Scientist: The surface this nanobody covers is a hydrophobic patch of helix and loop, with charged residues alongside, on a DUF6957 domain-containing protein from Pseudomonas.

The target sequence is MSEDVERSMFDWLEGPSLVAEGLDATLQDALRLVEECFPERSFCIVREWCWIEFSASPLIKQRMAAQGELPALLFASEIVYDSRDRFRPGRGVRTSFLAARHEGPFFVTKNTVYVLLGFGRRKRAKFDPLSLLF

The starting nanobody is EVQLVESGGGLVQPGGSLTLSCAASGFLSILEIVAWYRQAPGKKRELVAGITSEGDARYMDSVKGRFTISRDNAKNSVYLQMNSLRAEDTAVYYCAAIKDFLKSPHGQPDYWGQGTLVTVSS

Predicted complex (target, then binder):
Amino acid sequence: MSEDVERSMFDWLEGPSLVAEGLDATLQDALRLVEECFPERSFCIVREWCWIEFSASPLIKQRMAAQGELPALLFASEIVYDSRDRFRPGRGVRTSFLAARHEGPFFVTKNTVYVLLGFGRRKRAKFDPLSLLF
Amino acid sequence: EVQLVESGGGLVQPGGSLTLSCAASGFLSILEIVAWYRQAPGKKRELVAGITSEGDARYMDSVKGRFTISRDNAKNSVYLQMNSLRAEDTAVYYCAAIKDFLKSPHGQPDYWGQGTLVTVSS
């Protein structure tokens, strides 16, 4: 009993990536939603996404805040739609840092709103600048 | 602007060792990430190892345990100690750097050296 509880808490504390639900909708409904919530903003609709929340030192968070950024990144392996008409089949994306937290299935950077279609993953990680390379 | 100059490449036998150096023009401390890449003939350039201004290092699995990256701010240099060299390590090795990682969220280096050749052959 106690070892099972410790293993469960240990697995939780390791911060594994967890399955997360994004927008359960058709592409047309997703287009309507993002245009309603973020009129005139550039946007991408993505699948197979992973939202990474970073724990970061106070200094790094302070530097990020000075640039209007928060310690999170998004990876996605499939761009479904790109409002900038820069469509490339089979491409994935690694975003700029999060700029604002919003309700709903949106990862919002300074330049682009990413609409998170379908199931994806969320994980927590300690911020390591080297992760930008690896 | 920053210039990076690699040295220390050469011909070495399998199982041998080499130390590569990357000298920075100006203060190394302003470069938040320094990394070594390599490009074997006919292959894409690949990451080998990286080091932060704080001294934290990370390695690709193919070199982990054999290579060590280090930095010496007083000498404005970053080093790659390569041990137990194999034929597969034959490549041109490039030093690269990111000045401000918050302005490079896609992980593309801002500066590149010209490369130094390492040949591992009998």
């Amino acid at each position: 009993m106690s070892e099972d509880v410790e293993r469960s808490m240990f697995d939780w504390l390791e911060g594994p990536s967890l399955v997360a639900e994004g927008l359960d909708a058709t592409l047309q409904d997703a287009l309507r939603l993002v245009e309603e919530c973020f009129p005139e903003r550039s946007f991408c609709i993505v699948r197979e996404w992973c939202w990474i929340e970073f724990s970061a030192s106070p200094l790094i968070k302070q530097r990020m805040a000075a640039q209007g950024e928060l310690p999170a990144l998004l990876f996605a392996s499939e761009i479904v739609y790109d409002s900038r008409d820069r469509f490339r089949p089979g491409r994935g994306v690694r975003t700029s840092f999060l700029a604002a937290r919003h309700e709903g299935p949106f990862f919002v950077t300074k330049n682009t709103v990413y609409v998170l279609l379908g199931f994806g993953r969320r994980k927590r990680a300690k911020f390591d600048p080297l992760s930008l390379l690896f | 602007e920053v210039q990076l100059v690699e040295s220390g490449g050469g011909l070495v036998q399998p199982g041998g060792s080499l130390t590569l150096s990357c000298a920075a023009s100006g203060f190394l401390s302003i470069l938040e990430i320094v990394a070594w890449y390599r490009q074997a003939p006919g292959k894409k350039r690949e990451l080998v190892a990286g080091i932060t201004s704080e001294g934290d290092a990370r390695y690709m699995d193919s070199v982990k345990g054999r290579f060590t990256i280090s930095r010496d701010n007083a000498k404005n240099s970053v080093y790659l100690q390569m041990n137990s060299l194999r034929a597969e390590d034959t490549a041109v090795y490039y030093c690269a750097a990111i000045k401000d990682f918050l302005k490079s969220p896609h992980g593309q280096p801002d500066y590149w050296g010209q490369g130094t050749l390492v040949t591992v052959s009998s």

Colleague: All structures and binding outcomes here come from computation, not measurement. Numbering runs sequentially along each chain, without an antibody scheme. Each design is made from and compared with the reference, the best design so far.

Scientist: What does mutating alanine 35 to isoleucine in CDR1 do?

Colleague: Predicted binding is weaker. Ala35 only grazes the target's Leu133, and there may be no room for a branched side chain. The design cannot be placed reliably on the target, so its contacts are unknown.

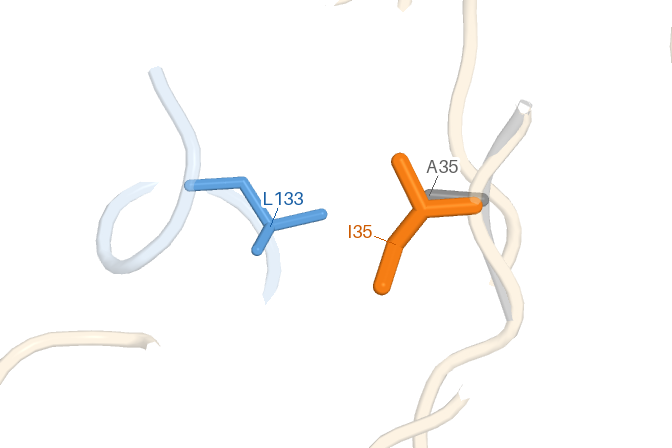
Alanine 35 to isoleucine is overlaid on the reference pose near target Leu133, with the old side chain gray, the new orange and the target blue. Only one of the repeated predictions is pictured each time, with dashes for its possible hydrogen bonds; the text goes by what most predictions agree on, which may be fewer bonds.

Scientist: And glycine 50 to valine with alanine 57 to leucine, in CDR2?

Colleague: That design is a poorer predicted binder. Both small residues brush the target's Leu130, and Gly50 also its Phe134. No dependable pose emerges; added bulk at either position might crowd that surface.

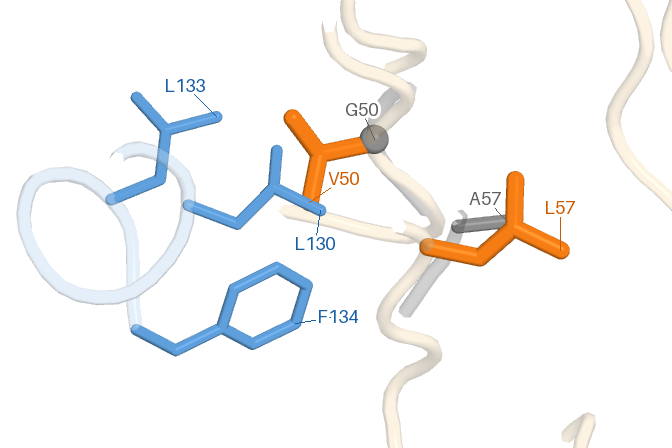
Glycine 50 to valine and alanine 57 to leucine are overlaid near target Leu130, Leu133 and Phe134.

Scientist: What about arginine 58 to tyrosine in CDR2 with histidine 106 to phenylalanine in CDR3?

Colleague: The predicted effect is negative. Arg58 forms a salt bridge with target Asp128 and a hydrogen bond to Ser131, while His106 hydrogen-bonds to the backbone of target Arg94. The new pose is uncertain, but tyrosine lacks the charge and phenylalanine's ring lacks the polar atoms, so either loss could matter.

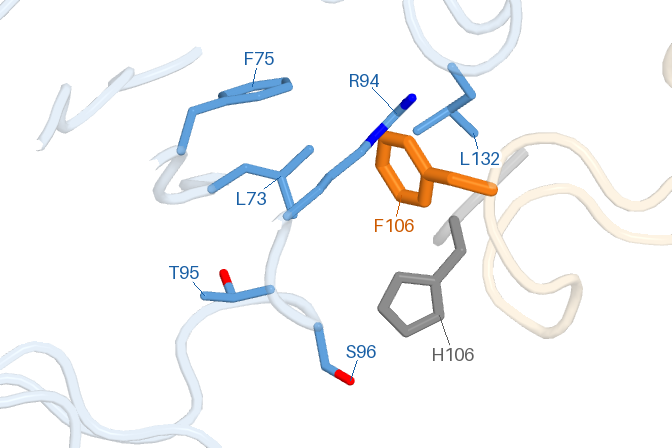
Histidine 106 to phenylalanine is overlaid near target Arg94, Thr95 and Ser96.

Scientist: How does isoleucine 33 to tyrosine fare, in CDR1?

Colleague: Predicted binding is much weaker. Ile33 rests against the target's Pro129 and Leu133. A larger ring with a polar tip probably fits this hydrophobic spot badly, though there is no trustworthy pose to show it.

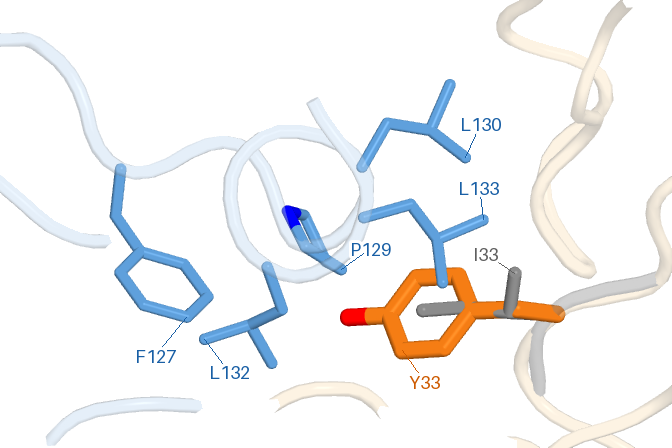
Isoleucine 33 to tyrosine is overlaid near target Pro129, Leu130 and Leu133.

Scientist: And isoleucine 51 to leucine in CDR2 with phenylalanine 101 to leucine in CDR3?

Colleague: It is a far poorer predicted binder, with no clear placement. Ile51 hardly reaches target Leu130, whereas Phe101 nestles among target Ile60, Phe127, Pro129 and Leu132. Losing the ring is a plausible cause, but the mutations are not separated.

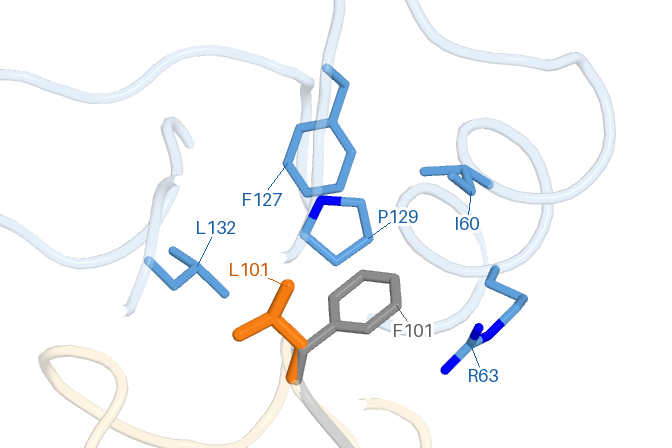
Phenylalanine 101 to leucine is overlaid near target Ile60, Phe127, Pro129 and Leu132.

Scientist: What of glutamate 32 to alanine in CDR1 with isoleucine 98 to phenylalanine in CDR3?

Colleague: Predicted binding is weaker. Alanine cannot keep Glu32's salt bridge to target Arg63, and phenylalanine adds bulk where Ile98 just skims target Leu133. With the pose unresolved, either could be responsible.

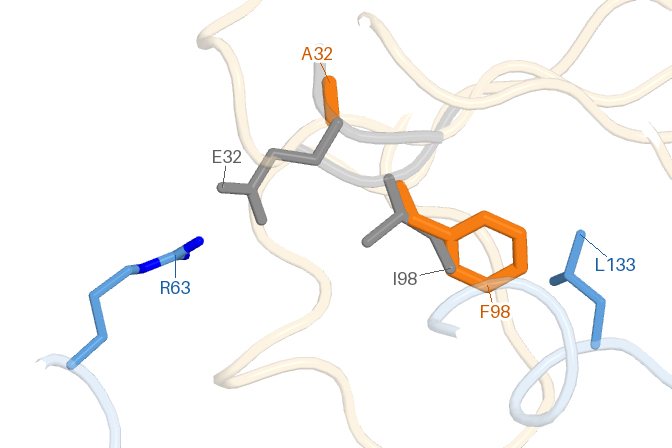
Glutamate 32 to alanine and isoleucine 98 to phenylalanine are overlaid near target Arg63 and Leu133.

Scientist: Suppose CDR3 takes phenylalanine 101 to tyrosine and leucine 102 to tyrosine?

Colleague: The predicted effect is strongly negative. Leu102 lies against the target's Arg63, Met64 and Phe97, next to Phe101's hydrophobic site. Enlarging both neighbours may overfill the area, but no reliable pose shows which causes trouble.

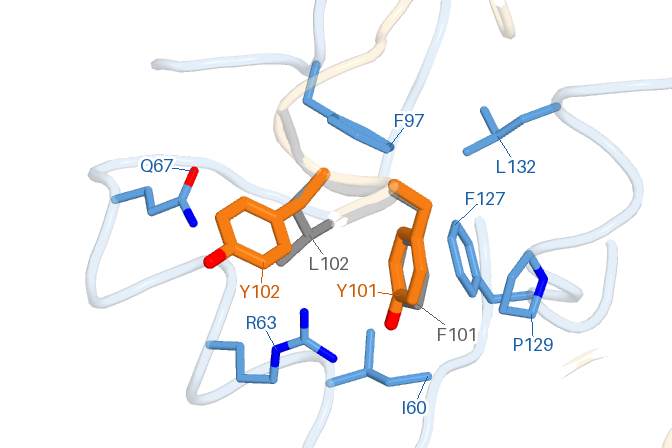
Phenylalanine 101 to tyrosine and leucine 102 to tyrosine are overlaid near target Arg63, Phe97 and Phe127.

Scientist: And isoleucine 33 to leucine with glycine 107 to leucine, the latter in CDR3?

Colleague: This is a poorer predicted binder, and its placement is unclear. One mutation reshapes the contact with target Pro129 and Leu133; the other adds a side chain where Gly107 passes close to target Leu132 and Leu133. Either might spoil the fit.

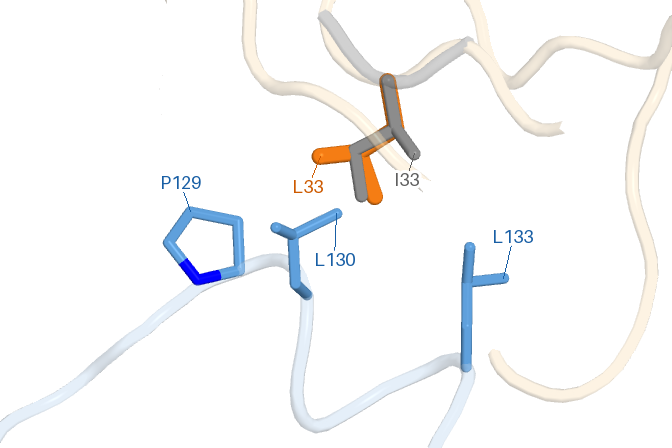
Isoleucine 33 to leucine is overlaid near target Pro129, Leu130 and Leu133.

Scientist: What about glycine 50 to leucine with CDR3's proline 105 to asparagine?

Colleague: Predicted binding is far weaker, with no dependable pose. Pro105 sits against target Ser96 and Phe97, and its backbone hydrogen-bonds to target Arg94. Asparagine may loosen a loop that proline stiffens, or Leu50 may crowd the target.

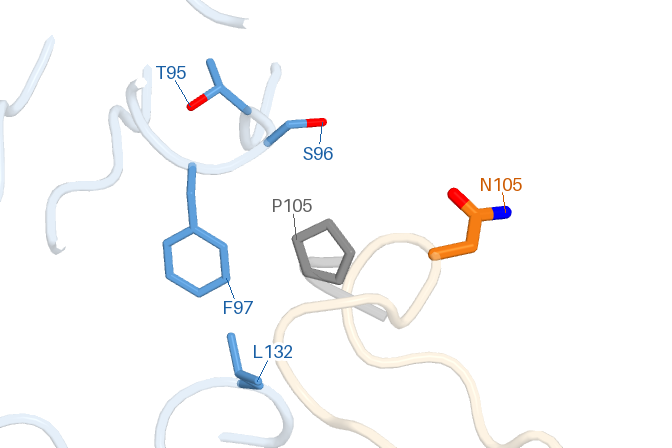
Proline 105 to asparagine is overlaid near target Thr95, Ser96 and Phe97.

Scientist: How does arginine 58 to lysine fare?

Colleague: Predicted binding is stronger, and this becomes the reference. Lys58 keeps the contacts with target Asp128, Leu130, Ser131 and Phe134 and adds a salt bridge to Asp11, so its compact charged tip seems to suit these acids. Elsewhere, the binder's Ile33, Tyr37 and Lys44 gain contact with target Leu130, Val5 and Glu6 respectively, while Phe101 loses target Ile60.

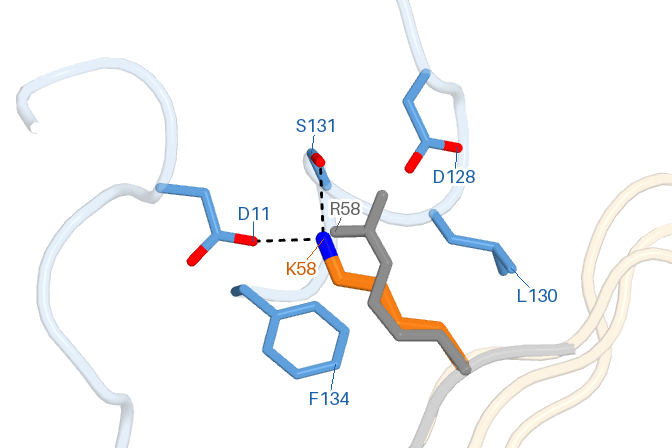
Arginine 58 to lysine is shown in the new pose with target Asp11, Asp128 and Ser131.

Scientist: And glycine 107 to lysine?

Colleague: The predicted effect is negative. Gly107 lightly touches target Arg7, Arg94, Leu132 and Leu133. Lysine meets target Phe97 instead, the pose shifts, and the framework's Tyr37 and Lys44 lose their packing with target Asp4, Val5 and Glu6, which may outweigh the gain.

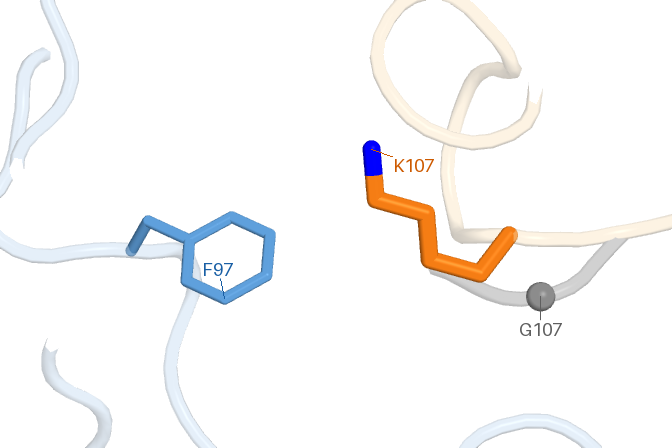
Glycine 107 to lysine is shown in the new pose with target Phe97.

Scientist: What of isoleucine 33 to phenylalanine with CDR2's aspartate 56 to tyrosine?

Colleague: The pair gives a poorer predicted binder. Phe33 touches the same residues as isoleucine, and Tyr56 settles against target Leu130. However, Tyr37 loses target Val5, while Lys44's packing and Arg45's backbone hydrogen bond with target Asp4 disappear. Extra packing apparently fails to repay those framework losses.

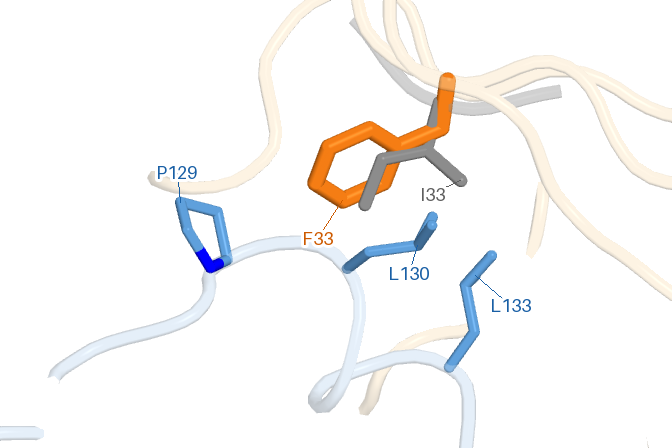
Isoleucine 33 to phenylalanine is shown with target Pro129, Leu130 and Leu133.

Scientist: What does glycine 107 to alanine do?

Colleague: Predicted binding is much weaker. The added methyl meets target Leu132 and Leu133, yet Tyr37 and Lys44 again lose their packing. Perhaps any side chain here disturbs the binder's seating, though the contacts don't explain why alanine fares worse than lysine.

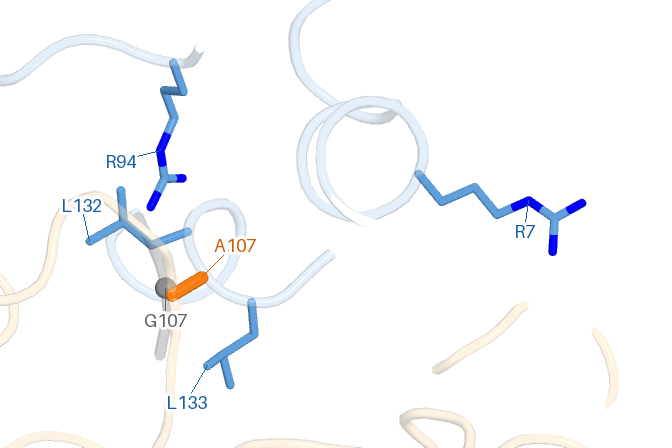
Glycine 107 to alanine is shown with target Arg7, Arg94, Leu132 and Leu133.

Scientist: And isoleucine 51 to tyrosine with histidine 106 to tyrosine?

Colleague: Together their predicted effect is negative. Position 51 still only skims target Leu130. Tyr106 trades the hydrogen bond with target Arg94 for one from its own backbone to target Arg7 and adds contact with Ser96, while the binder's Met60 loses target Phe134. Either loss might contribute.

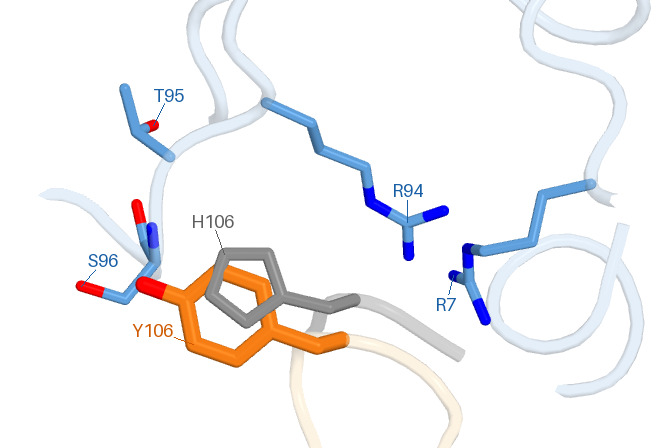
Histidine 106 to tyrosine is shown with target Arg7, Arg94, Thr95 and Ser96.

Scientist: How about aspartate 100 to tyrosine in CDR3?

Colleague: That makes a much poorer predicted binder, with no reliable placement. Asp100 forms a salt bridge with target Arg63, which a bulky neutral ring cannot replace, suggesting that this charge pairing matters.

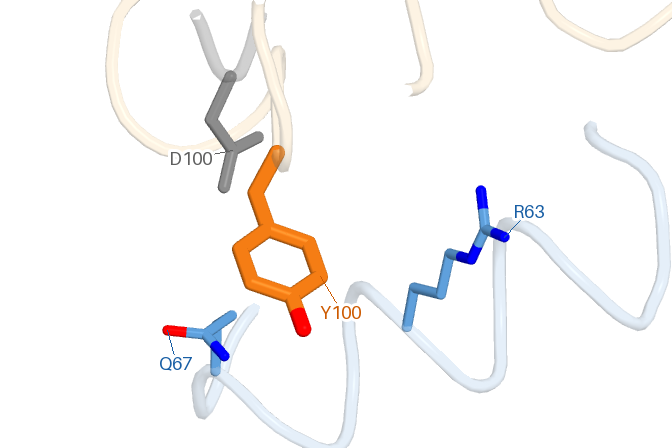
Aspartate 100 to tyrosine is shown with target Arg63 and Gln67.

Scientist: And serine 104 to asparagine with glutamine 108 to isoleucine, both in CDR3?

Colleague: The predicted effect is positive, and both join the reference. Asn104, like serine, only grazes target Leu132. Gln108 scarcely reaches target Arg7, whereas Ile108 leans on target Ser2, and the framework's Lys44 and Arg45 gain target Val5 and Met1 respectively. A closer hold on the target's N-terminus may explain it, though neither mutation is isolated.

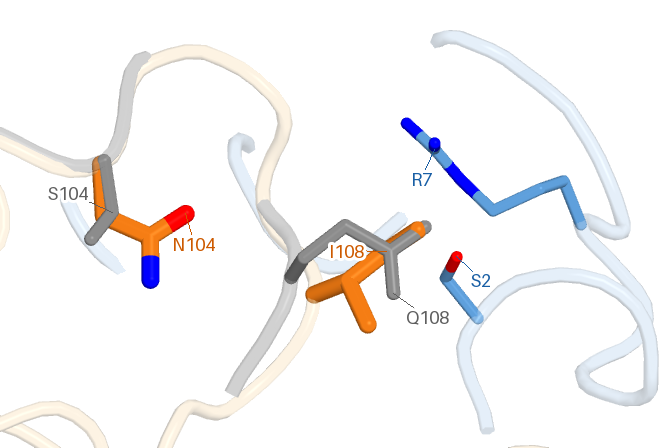
Serine 104 to asparagine and glutamine 108 to isoleucine are shown with target Ser2 and Arg7.

Scientist: What about phenylalanine 101 to tyrosine with histidine 106 to glutamine?

Colleague: It is a better predicted binder and becomes the reference. Tyr101 keeps the ring contacts with target Phe127, Pro129 and Leu132. Gln106 retains the backbone hydrogen bond that His106 by now makes to target Arg7, and adds packing and a hydrogen bond with target Arg94. That may be the gain, although credit belongs to the pair. Tyrosine can evidently fit at 101, which casts suspicion on Tyr102 in the earlier pairing.

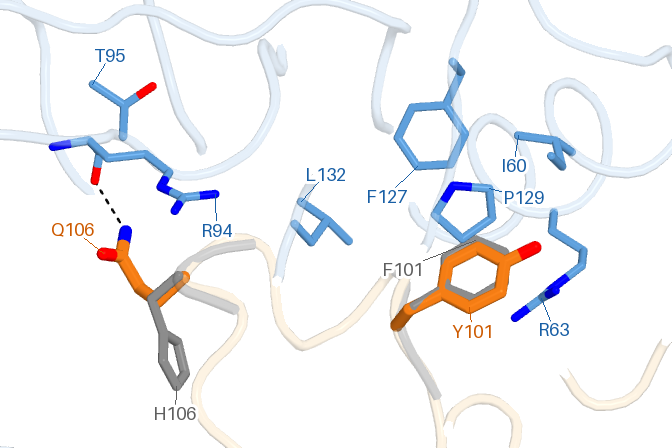
Phenylalanine 101 to tyrosine and histidine 106 to glutamine are shown with target Arg94, Phe127, Pro129 and Leu132.

Scientist: And isoleucine 108 to threonine?

Colleague: Predicted binding is essentially unchanged, so the reference keeps isoleucine. The smaller threonine makes only glancing contact with target Ser2, suggesting that close packing there adds little.

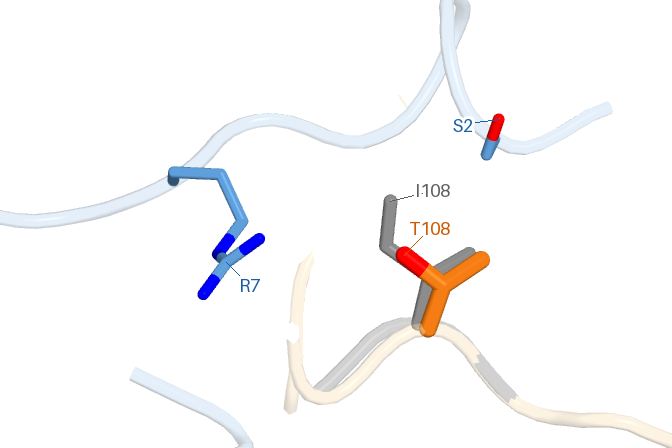
Isoleucine 108 to threonine is shown with target Ser2 and Arg7.

Scientist: Which design is best overall?

Colleague: The one carrying Lys58, Tyr101, Asn104, Gln106 and Ile108. It is a far better predicted binder than the start, with a confidently modelled interface.

Its sequence is EVQLVESGGGLVQPGGSLTLSCAASGFLSILEIVAWYRQAPGKKRELVAGITSEGDAKYMDSVKGRFTISRDNAKNSVYLQMNSLRAEDTAVYYCAAIKDYLKNPQGIPDYWGQGTLVTVSS

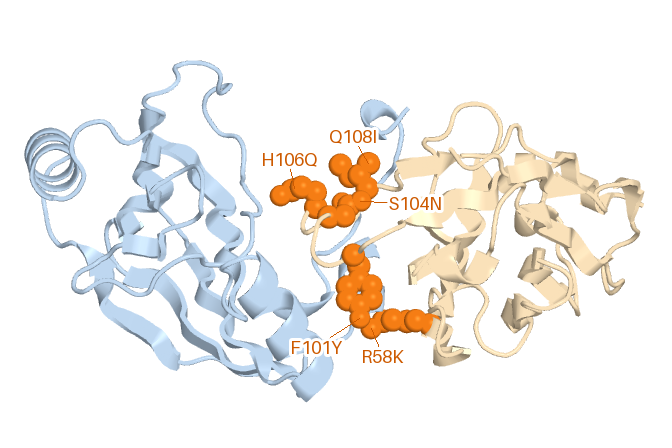
The whole complex shows the target in pale blue and the binder in pale orange, with side chains that differ from the start as orange spheres.

Scientist: So what does this target want from a binder?

Colleague: The predictions favor hydrophobic cover for the target's C-terminal stretch, from the binder's Ile33, Leu47, Met60 and an aromatic ring at 101, with Leu102 and Pro105 against target Phe97. Around that, they favor acids at 32 and 100 facing target Arg63, lysine at 58 between target Asp11 and Asp128, and a hydrogen-bonding residue such as glutamine at 106 beside target Arg94. The framework's Tyr37, Lys44, Arg45 and Trp112 hold the target's N-terminal segment.

They disfavor replacing Gly107, putting a ring at 33, enlarging Ala35 and, less certainly, Gly50 or Leu102. They also weigh against giving up salt bridges, or gaining local packing at the cost of those framework contacts.